# Tuning a nanobody against a Devosia response regulator domain

The target was a response regulatory domain-containing protein from an unclassified Devosia, possibly just one domain of it: MTTLAGKHILVLEDEYLLAMEVVDALEELGAVVVGPAHRIDVALGLLDGSRMDAALLDVNIGGLPSTPVAKRLQDLGIPIVYATGYGVQADVAPGSAIIDKPYTLEQMSAALFTAINGR

The starting binder was this nanobody (VHH): QVQLVESGGGVVQTGDSLMLSCTVSGHISSISIVGWFRQTPRKQREFVAAITTRRGTTIYGNSVKGRFTVSRDNAKNMVYLRMNSLKPEDTAVYFCAVRLRGYFGPPKEENFAYWGQGTQVTVSS

Backbone model:
């Protein structure tokens, strides 16, 4: 069983239903969710006021790349797991994990665990 | 395994309201989402609305937003679709469906594991 107990995870996802399912799953694993944010500007604001251990970023938010949030996370030394749609190879931060939608709880939790503990 | 039974369909006039019910039974703890889809002849199933089982978060398809409301009664294991201001284009077979916990993706037909048999809604001009 992968644990994220006590880890602060930013979630950036514009699909509201999916975002809330992700929040529920992360909280069940013991994580503290930062956000969820549905827009890039909201996510950026959360980074100004919060410490976090990792981020789960959709590659696109409302048709816009999540790159500004990813850049800021890299500057802060926060590891990123990207969630992406079918076969999309987008500009992602070097060394970041990528999981494909639809993904499983095991895929998400393992990617976040590895990102947090492999740095 | 989960069983779903829809009820409440019928023939109504344009502008009328109708409430559909979905009775959910079986391994209910495994369900993350109860959704409503509809299908007209010669078209693929269209997402209508969904509600999460834990938080009660709702989402609606664009064609029904503002007119339809999904809600739930956890004590009775029922999910409802209240359809207001019905139009002839709402005529379809309506299905309730469930998505199991542990999968994360858009509310597409292929991501729902169990389906009811459907209930017909017909909206006359």
């Amino acid at each position: 069983m992968t644990t994220l107990a006590g880890k602060h995870i930013l979630v950036l996802e514009d699909e509201y239903l999916l975002a809330m399912e992700v929040v529920d799953a992360l909280e069940e694993l013991g994580a503290v969710v930062v956000g969820p944010a549905h827009r890039i500007d909201v996510a950026l604001g959360l980074l100004d006021g919060s410490r976090m251990d990792a981020a789960l970023l959709d590659v696109n938010i409302g048709g816009l790349p999540s790159t500004p949030v990813a850049k800021r996370l890299q500057d802060l030394g926060i590891p990123i797991v990207y969630a992406t749609g079918y076969g999309v190879q987008a500009d992602v931060a070097p060394g970041s994990a990528i999981i494909d939608k639809p993904y499983t709880l095991e895929q998400m939790s393992a990617a976040l665990f590895t990102a947090i503990n492999g740095r | 395994q989960v069983q779903l039974v829809e009820s409440g369909g019928g023939v109504v006039q344009t502008g009328d309201s109708l409430m559909l019910s979905c009775t959910v039974s079986g391994h209910i703890s495994s369900i993350s989402i109860v959704g409503w889809f509809r299908q007209t002849p010669r078209k693929q199933r269209e997402f209508v609305a969904a509600i999460t089982t834990r938080r009660g978060t709702t989402i609606y398809g664009n064609s029904v937003k503002g007119r339809f409301t999904v809600s739930r009664d956890n004590a009775k294991n029922m999910v409802y679709l209240r359809m207001n201001s019905l139009k002839p284009e709402d005529t379809a077979v309506y299905f309730c469906a469930v998505r199991l916990r542990g999968y994360f993706g858009p509310p597409k037909e292929e991501n729902f594991a169990y389906w009811g048999q459907g209930t017909q809604v017909t909206v006359s001009s």

The site was mostly helical. It combined the target's hydrophobic Y16, L17, L18, M20, V22 and L105 with its acidic E21, D24, E27 and E28, beside a loop at P102 to T104. The nanobody initially faced the acids with R54, R55, R99 and R101, and set F104 between the helices and that loop.

Numbering runs sequentially along each chain, without an antibody scheme. All structures and outcomes here were computed, and none was confirmed by experiment.

## 1. R54K and I59F

With R54K and I59F in CDR2, predicted binding was essentially unchanged. The lysine still lay against target D24 but lacked the arginine's salt bridge to E28. Phenylalanine met target L17 as isoleucine had, while binder T57 lost touch with target M20. The starting design remained the running best.

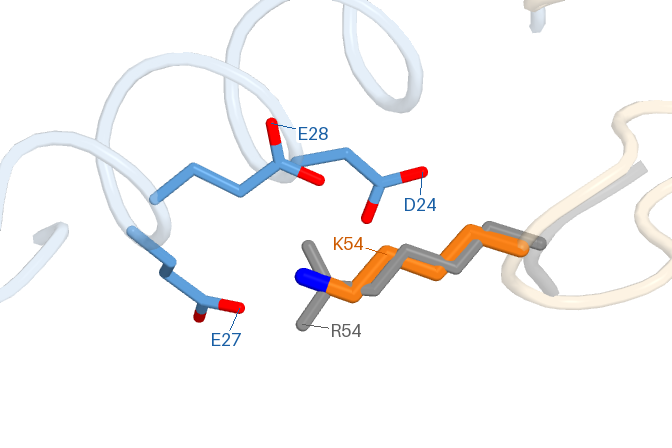
R54K near target D24, E27 and E28, with the old side chain gray, the new one orange and target residues blue. Dashes in these pictures mark polar contacts in a single prediction; the text follows the consensus of the predictions, so the two can differ.

## 2. R99L, P106G, E110S and N111G

The CDR3 substitutions R99L, P106G, E110S and N111G came out behind in the prediction and were dropped. R99 had formed a salt bridge with target E21, whereas the other three had little or no target contact. The variant could not be placed reliably, so the lost charge pair and a floppier, glycine-rich loop are only plausible causes.

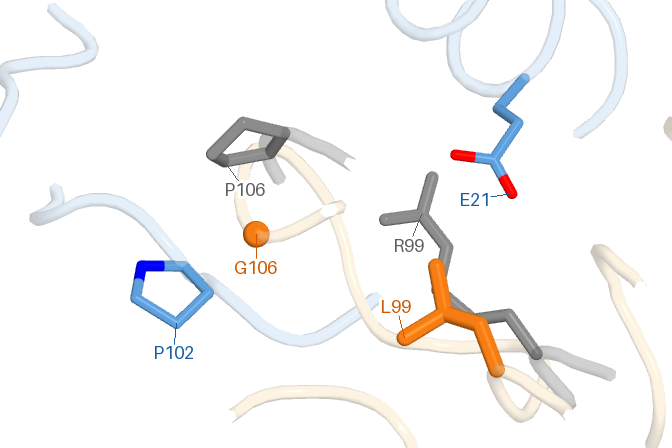
R99L and P106G with target E21 and P102.

## 3. I33L, R54K, Y103F and G105I

Predicted binding was weaker with I33L, R54K, Y103F and G105I, and none was kept. Beforehand, I33 had rested on target L17 and E21, R54 had paired with target E28, and binder Y103 had met target T104. G105 had grazed target L18 and P102, where a branched side chain might not fit, but the new complex was too uncertain to check.

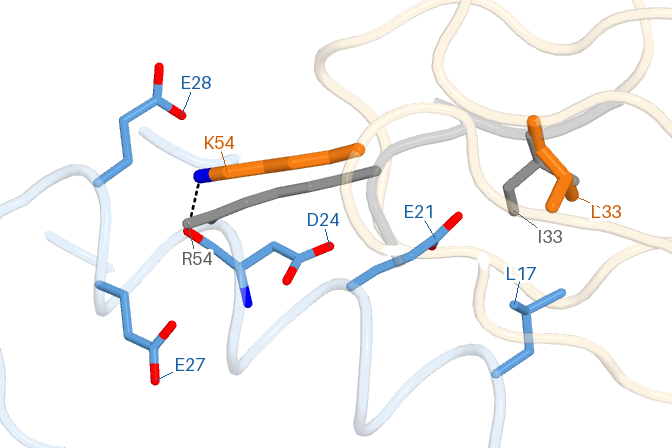
R54K and I33L with target L17, E21, D24, E27 and E28.

## 4. T52Y and G102L

T52Y with G102L was expected to give a weaker binder, so the starting design stayed. T52 had only brushed target L17, and binder G102 had made a backbone-to-backbone hydrogen bond with target L105. No dependable structure emerged. Tyrosine may have crowded the helix, or leucine may have disfavored a backbone shape that glycine allowed.

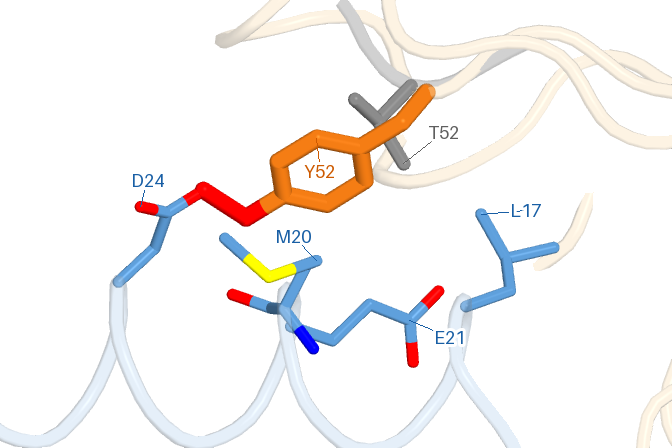
T52Y beside target L17, M20, E21 and D24.

## 5. R99Q and F104S

The prediction put R99Q plus F104S behind the running best, and the pair was discarded. F104 had nestled among target L18, E21, V22, A25, Y103, T104 and L105, with a backbone hydrogen bond to target Y103. Serine offers little of that nonpolar surface, and glutamine cannot replace R99's salt bridge to target E21. Either loss could explain the result, though the variant's placement was unresolved.

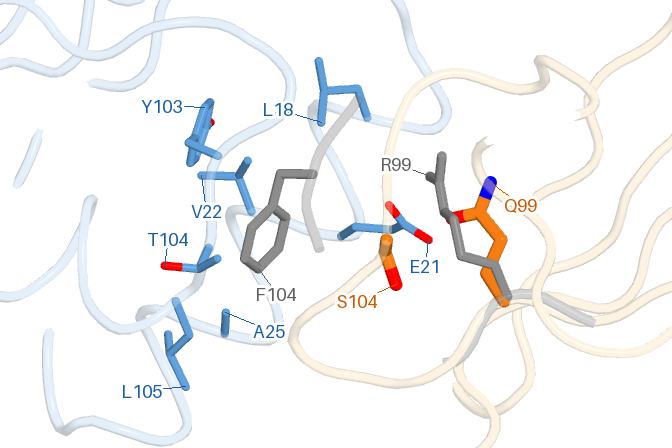
F104S and R99Q laid onto the earlier design's pose, with target L18, E21, V22, A25, Y103, T104 and L105.

## 6. R101P and G105I

R101P and G105I weakened predicted binding and were not carried forward. Proline removed the charge that had paired with target E28 and may have strained CDR3. Isoleucine again added bulk where glycine had skimmed target L18 and P102. Without a trustworthy model of the variant, both explanations remain inferences.

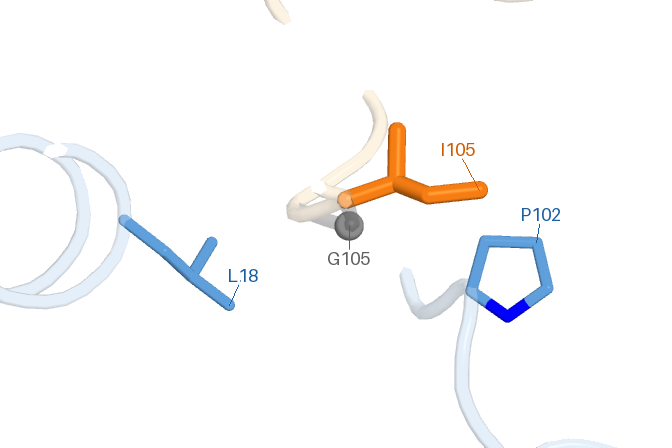
G105I next to target L18 and P102.

## 7. R54K and T57M

Predicted binding was stronger with R54K and T57M, which gave a new running best. Threonine had contacted target Y16 and M20, and methionine reached L17 as well. K54 formed a salt bridge with target D24 in place of the arginine's bridge to E28. Elsewhere, binder N111 settled against target P102, while I33 lost target L17 and R55 lost its bridge to target E27.

A flexible, nonpolar side chain suits this hydrophobic patch, making M57 the likelier contributor, but it was not tested alone.

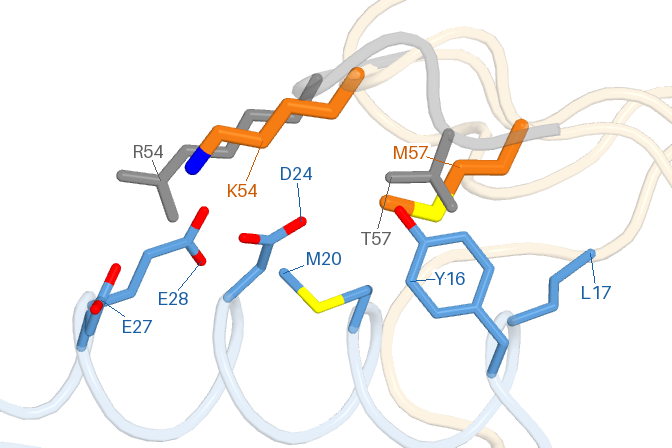
T57M and R54K with target Y16, L17, M20, D24, E27 and E28.

## 8. K54M and F104V

The variant with K54M and F104V came out behind in the prediction and was set aside. Methionine could not keep K54's salt bridge to target D24. Valine, although hydrophobic, was probably too short to span F104's pocket from target L18 to L105. The model gave no reliable view of the new contacts.

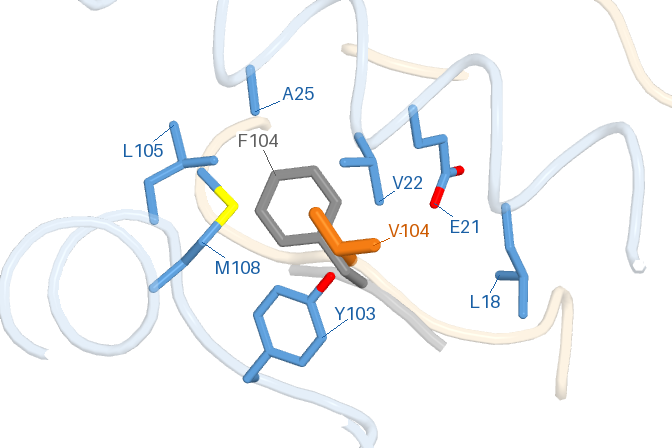
F104V among target L18, E21, V22, A25, Y103, L105 and M108.

## 9. I33L, R99L, R101K and F104R

Together, I33L, R99L, R101K and F104R made predicted binding far weaker, leaving the running best in place. I33 and R99 had both engaged target E21, and R101 had paired with target E28. Putting a charge into F104's largely nonpolar pocket while removing R99's salt bridge seems the likeliest problem, although no convincing arrangement of the complex was found.

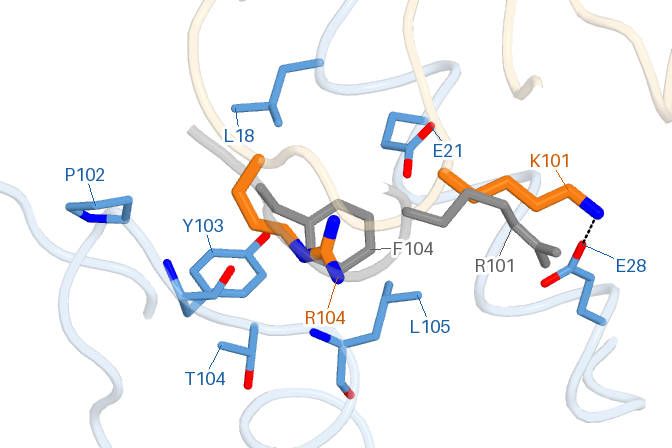
F104R and R101K with target L18, E21, E28, P102, Y103, T104 and L105.

## 10. R101K and G105N

R101K with G105N came out ahead in the prediction and became the running best. K101 only grazed target E28, giving up the salt bridge, but N105 rested against target P102, which glycine had hardly reached. Binder S32 gained contact with target E21, and I33 regained target L17. Binder T52, R55 and M57 lost contact with target L17, M20 and Y16, respectively. A closer fit at the target loop may have outweighed these losses.

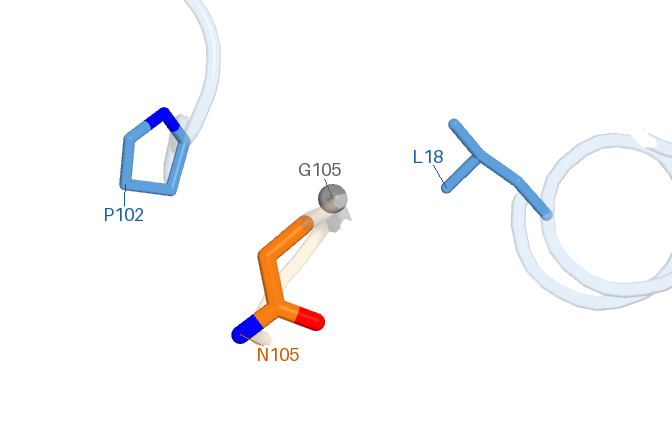
G105N beside target L18 and P102.

## 11. M57F and N105G

M57F and N105G were expected to make a much weaker binder and were rejected. Phenylalanine touched target M20 as methionine had, while glycine reduced the hold on target P102 to a glancing contact. Binder S32, F47 and I59 lost packing against target E21, L17 and Y16, respectively, although T52 and R55 picked up target L17 and D24. These shifts do not clearly explain so large a drop, and either substitution could be responsible.

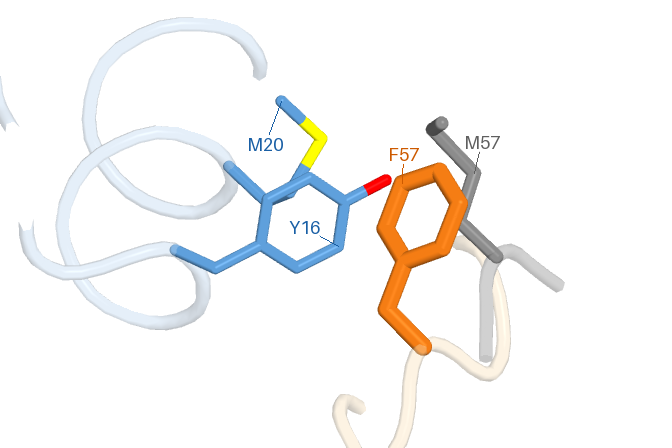
M57F with target Y16 and M20.

## 12. S32E, A50P, T58P and P107G

Predicted binding was far weaker after S32E, A50P, T58P and P107G, so the step 10 design stood. S32 had hydrogen-bonded to target E21, which a glutamate would probably repel. A50 had lain against target L17, P107 against target E15 and L17, and T58 had brushed target Y16. The new prolines might also have distorted the strands around CDR2, but the modelled complex was too uncertain to tell.

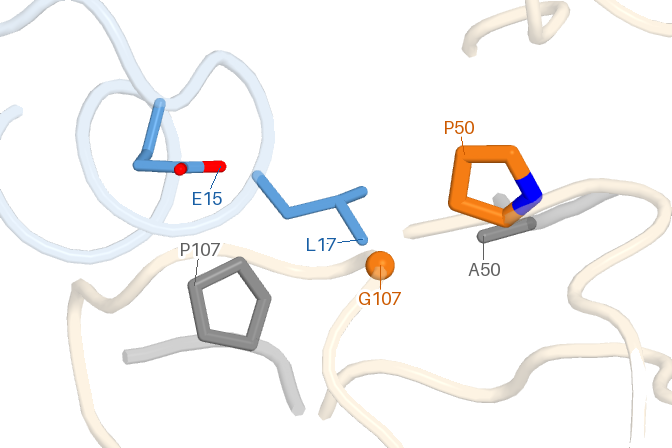
P107G and A50P laid onto the earlier design's pose, with target E15 and L17.

## 13. R55S and P107M

R55S and P107M finished about level with the running best in the prediction and were not adopted. Serine gave up the salt bridges that R55 made to target D24 and E27 in that design, keeping only faint contact with M20 and D24. M107 preserved proline's contacts with target E15 and L17 and added a backbone hydrogen bond to E15. The effects may have cancelled, or both may have been small.

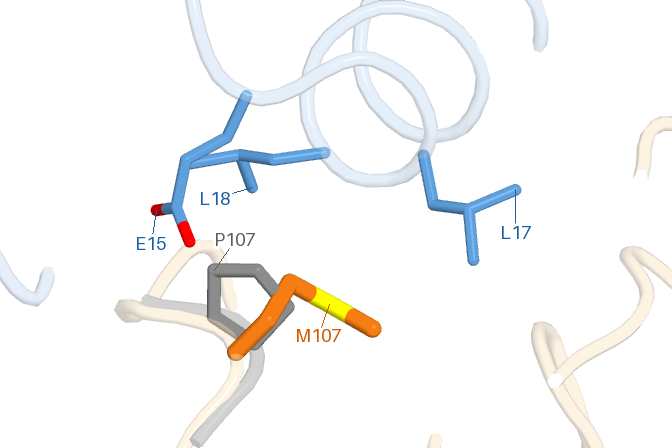
P107M near target E15, L17 and L18.

## 14. S32Q and I33L

The CDR1 pair S32Q and I33L fell far behind in the prediction and was dropped. S32 had hydrogen-bonded to target E21, with I33 against both target L17 and E21. The variant's position was unclear, but a longer or differently branched side chain may fit poorly here. I33L always came with other substitutions, so its own cost is unknown.

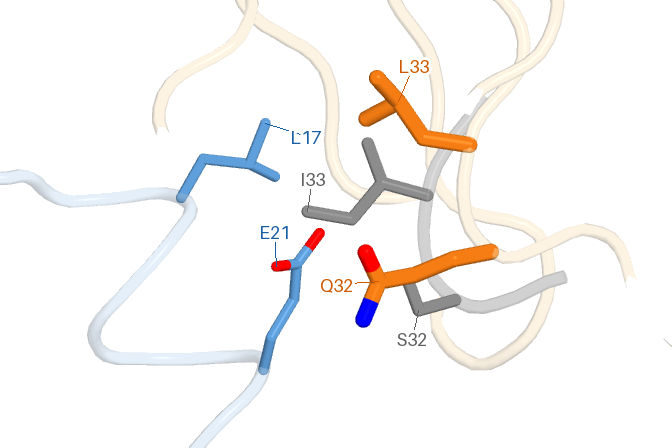
I33L and S32Q with target L17 and E21.

## 15. I33S, K54L, I59H and L100W

With I33S, K54L, I59H and L100W, the design was expected to be a stronger binder, and all four were kept. S33 traded contact with target L17 for a hydrogen bond to E21. L54 lay against target E28 as well as D24, and H59 kept target Y16 while exchanging L17 for M20. Position 100 had no consistent target contact before or after.

Binder M57 also reached target V23, and R99 gained target L17 as F47 lost it. The added hydrogen bond is an appealing explanation, but no variant isolated it.

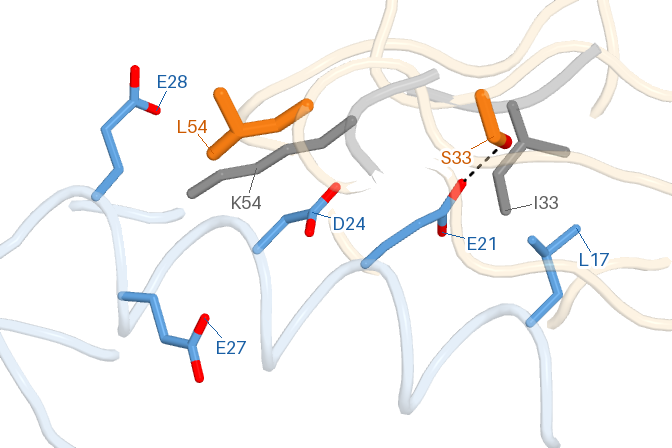
K54L and I33S with target L17, E21, D24, E27 and E28.

## What the predictions favor

The step 15 design was the best overall, with far stronger predicted binding than the start. It carried I33S, R54L, T57M, I59H, L100W, R101K and G105N.

Its sequence: QVQLVESGGGVVQTGDSLMLSCTVSGHISSISSVGWFRQTPRKQREFVAAITTLRGMTHYGNSVKGRFTVSRDNAKNMVYLRMNSLKPEDTAVYFCAVRWKGYFNPPKEENFAYWGQGTQVTVSS

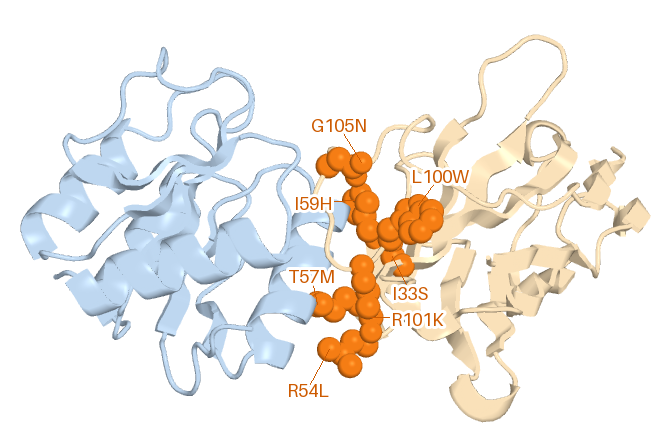
The whole final complex, with the target pale blue, the binder pale orange and side chains that differ from the start as orange spheres.

The predictions favor phenylalanine at binder position 104, filling the pocket lined by target L18, V22, A25, L105 and M108. Backbone hydrogen bonds from binder G102 and F104 secure that loop. Around target E21, they favor small hydrogen-bonding residues at binder 32 and 33, plus arginine at 99. The hydrophobic patch from target Y16 to V23 suits binder A50, M57, H59, P107 and F112. Designs with asparagine at binder 105 fared well, although its contact with target P102 was not evident in the final model.

Not every target acid appears to need a positive partner, since the best design lacked the original salt bridges from binder 54 and 101. The predictions argue against small or charged residues at binder 104, losing R99, longer side chains at 32, isoleucine at 105, and new prolines or glycines near the interface. Each of these warnings comes from substitutions made in combination, so none is established individually.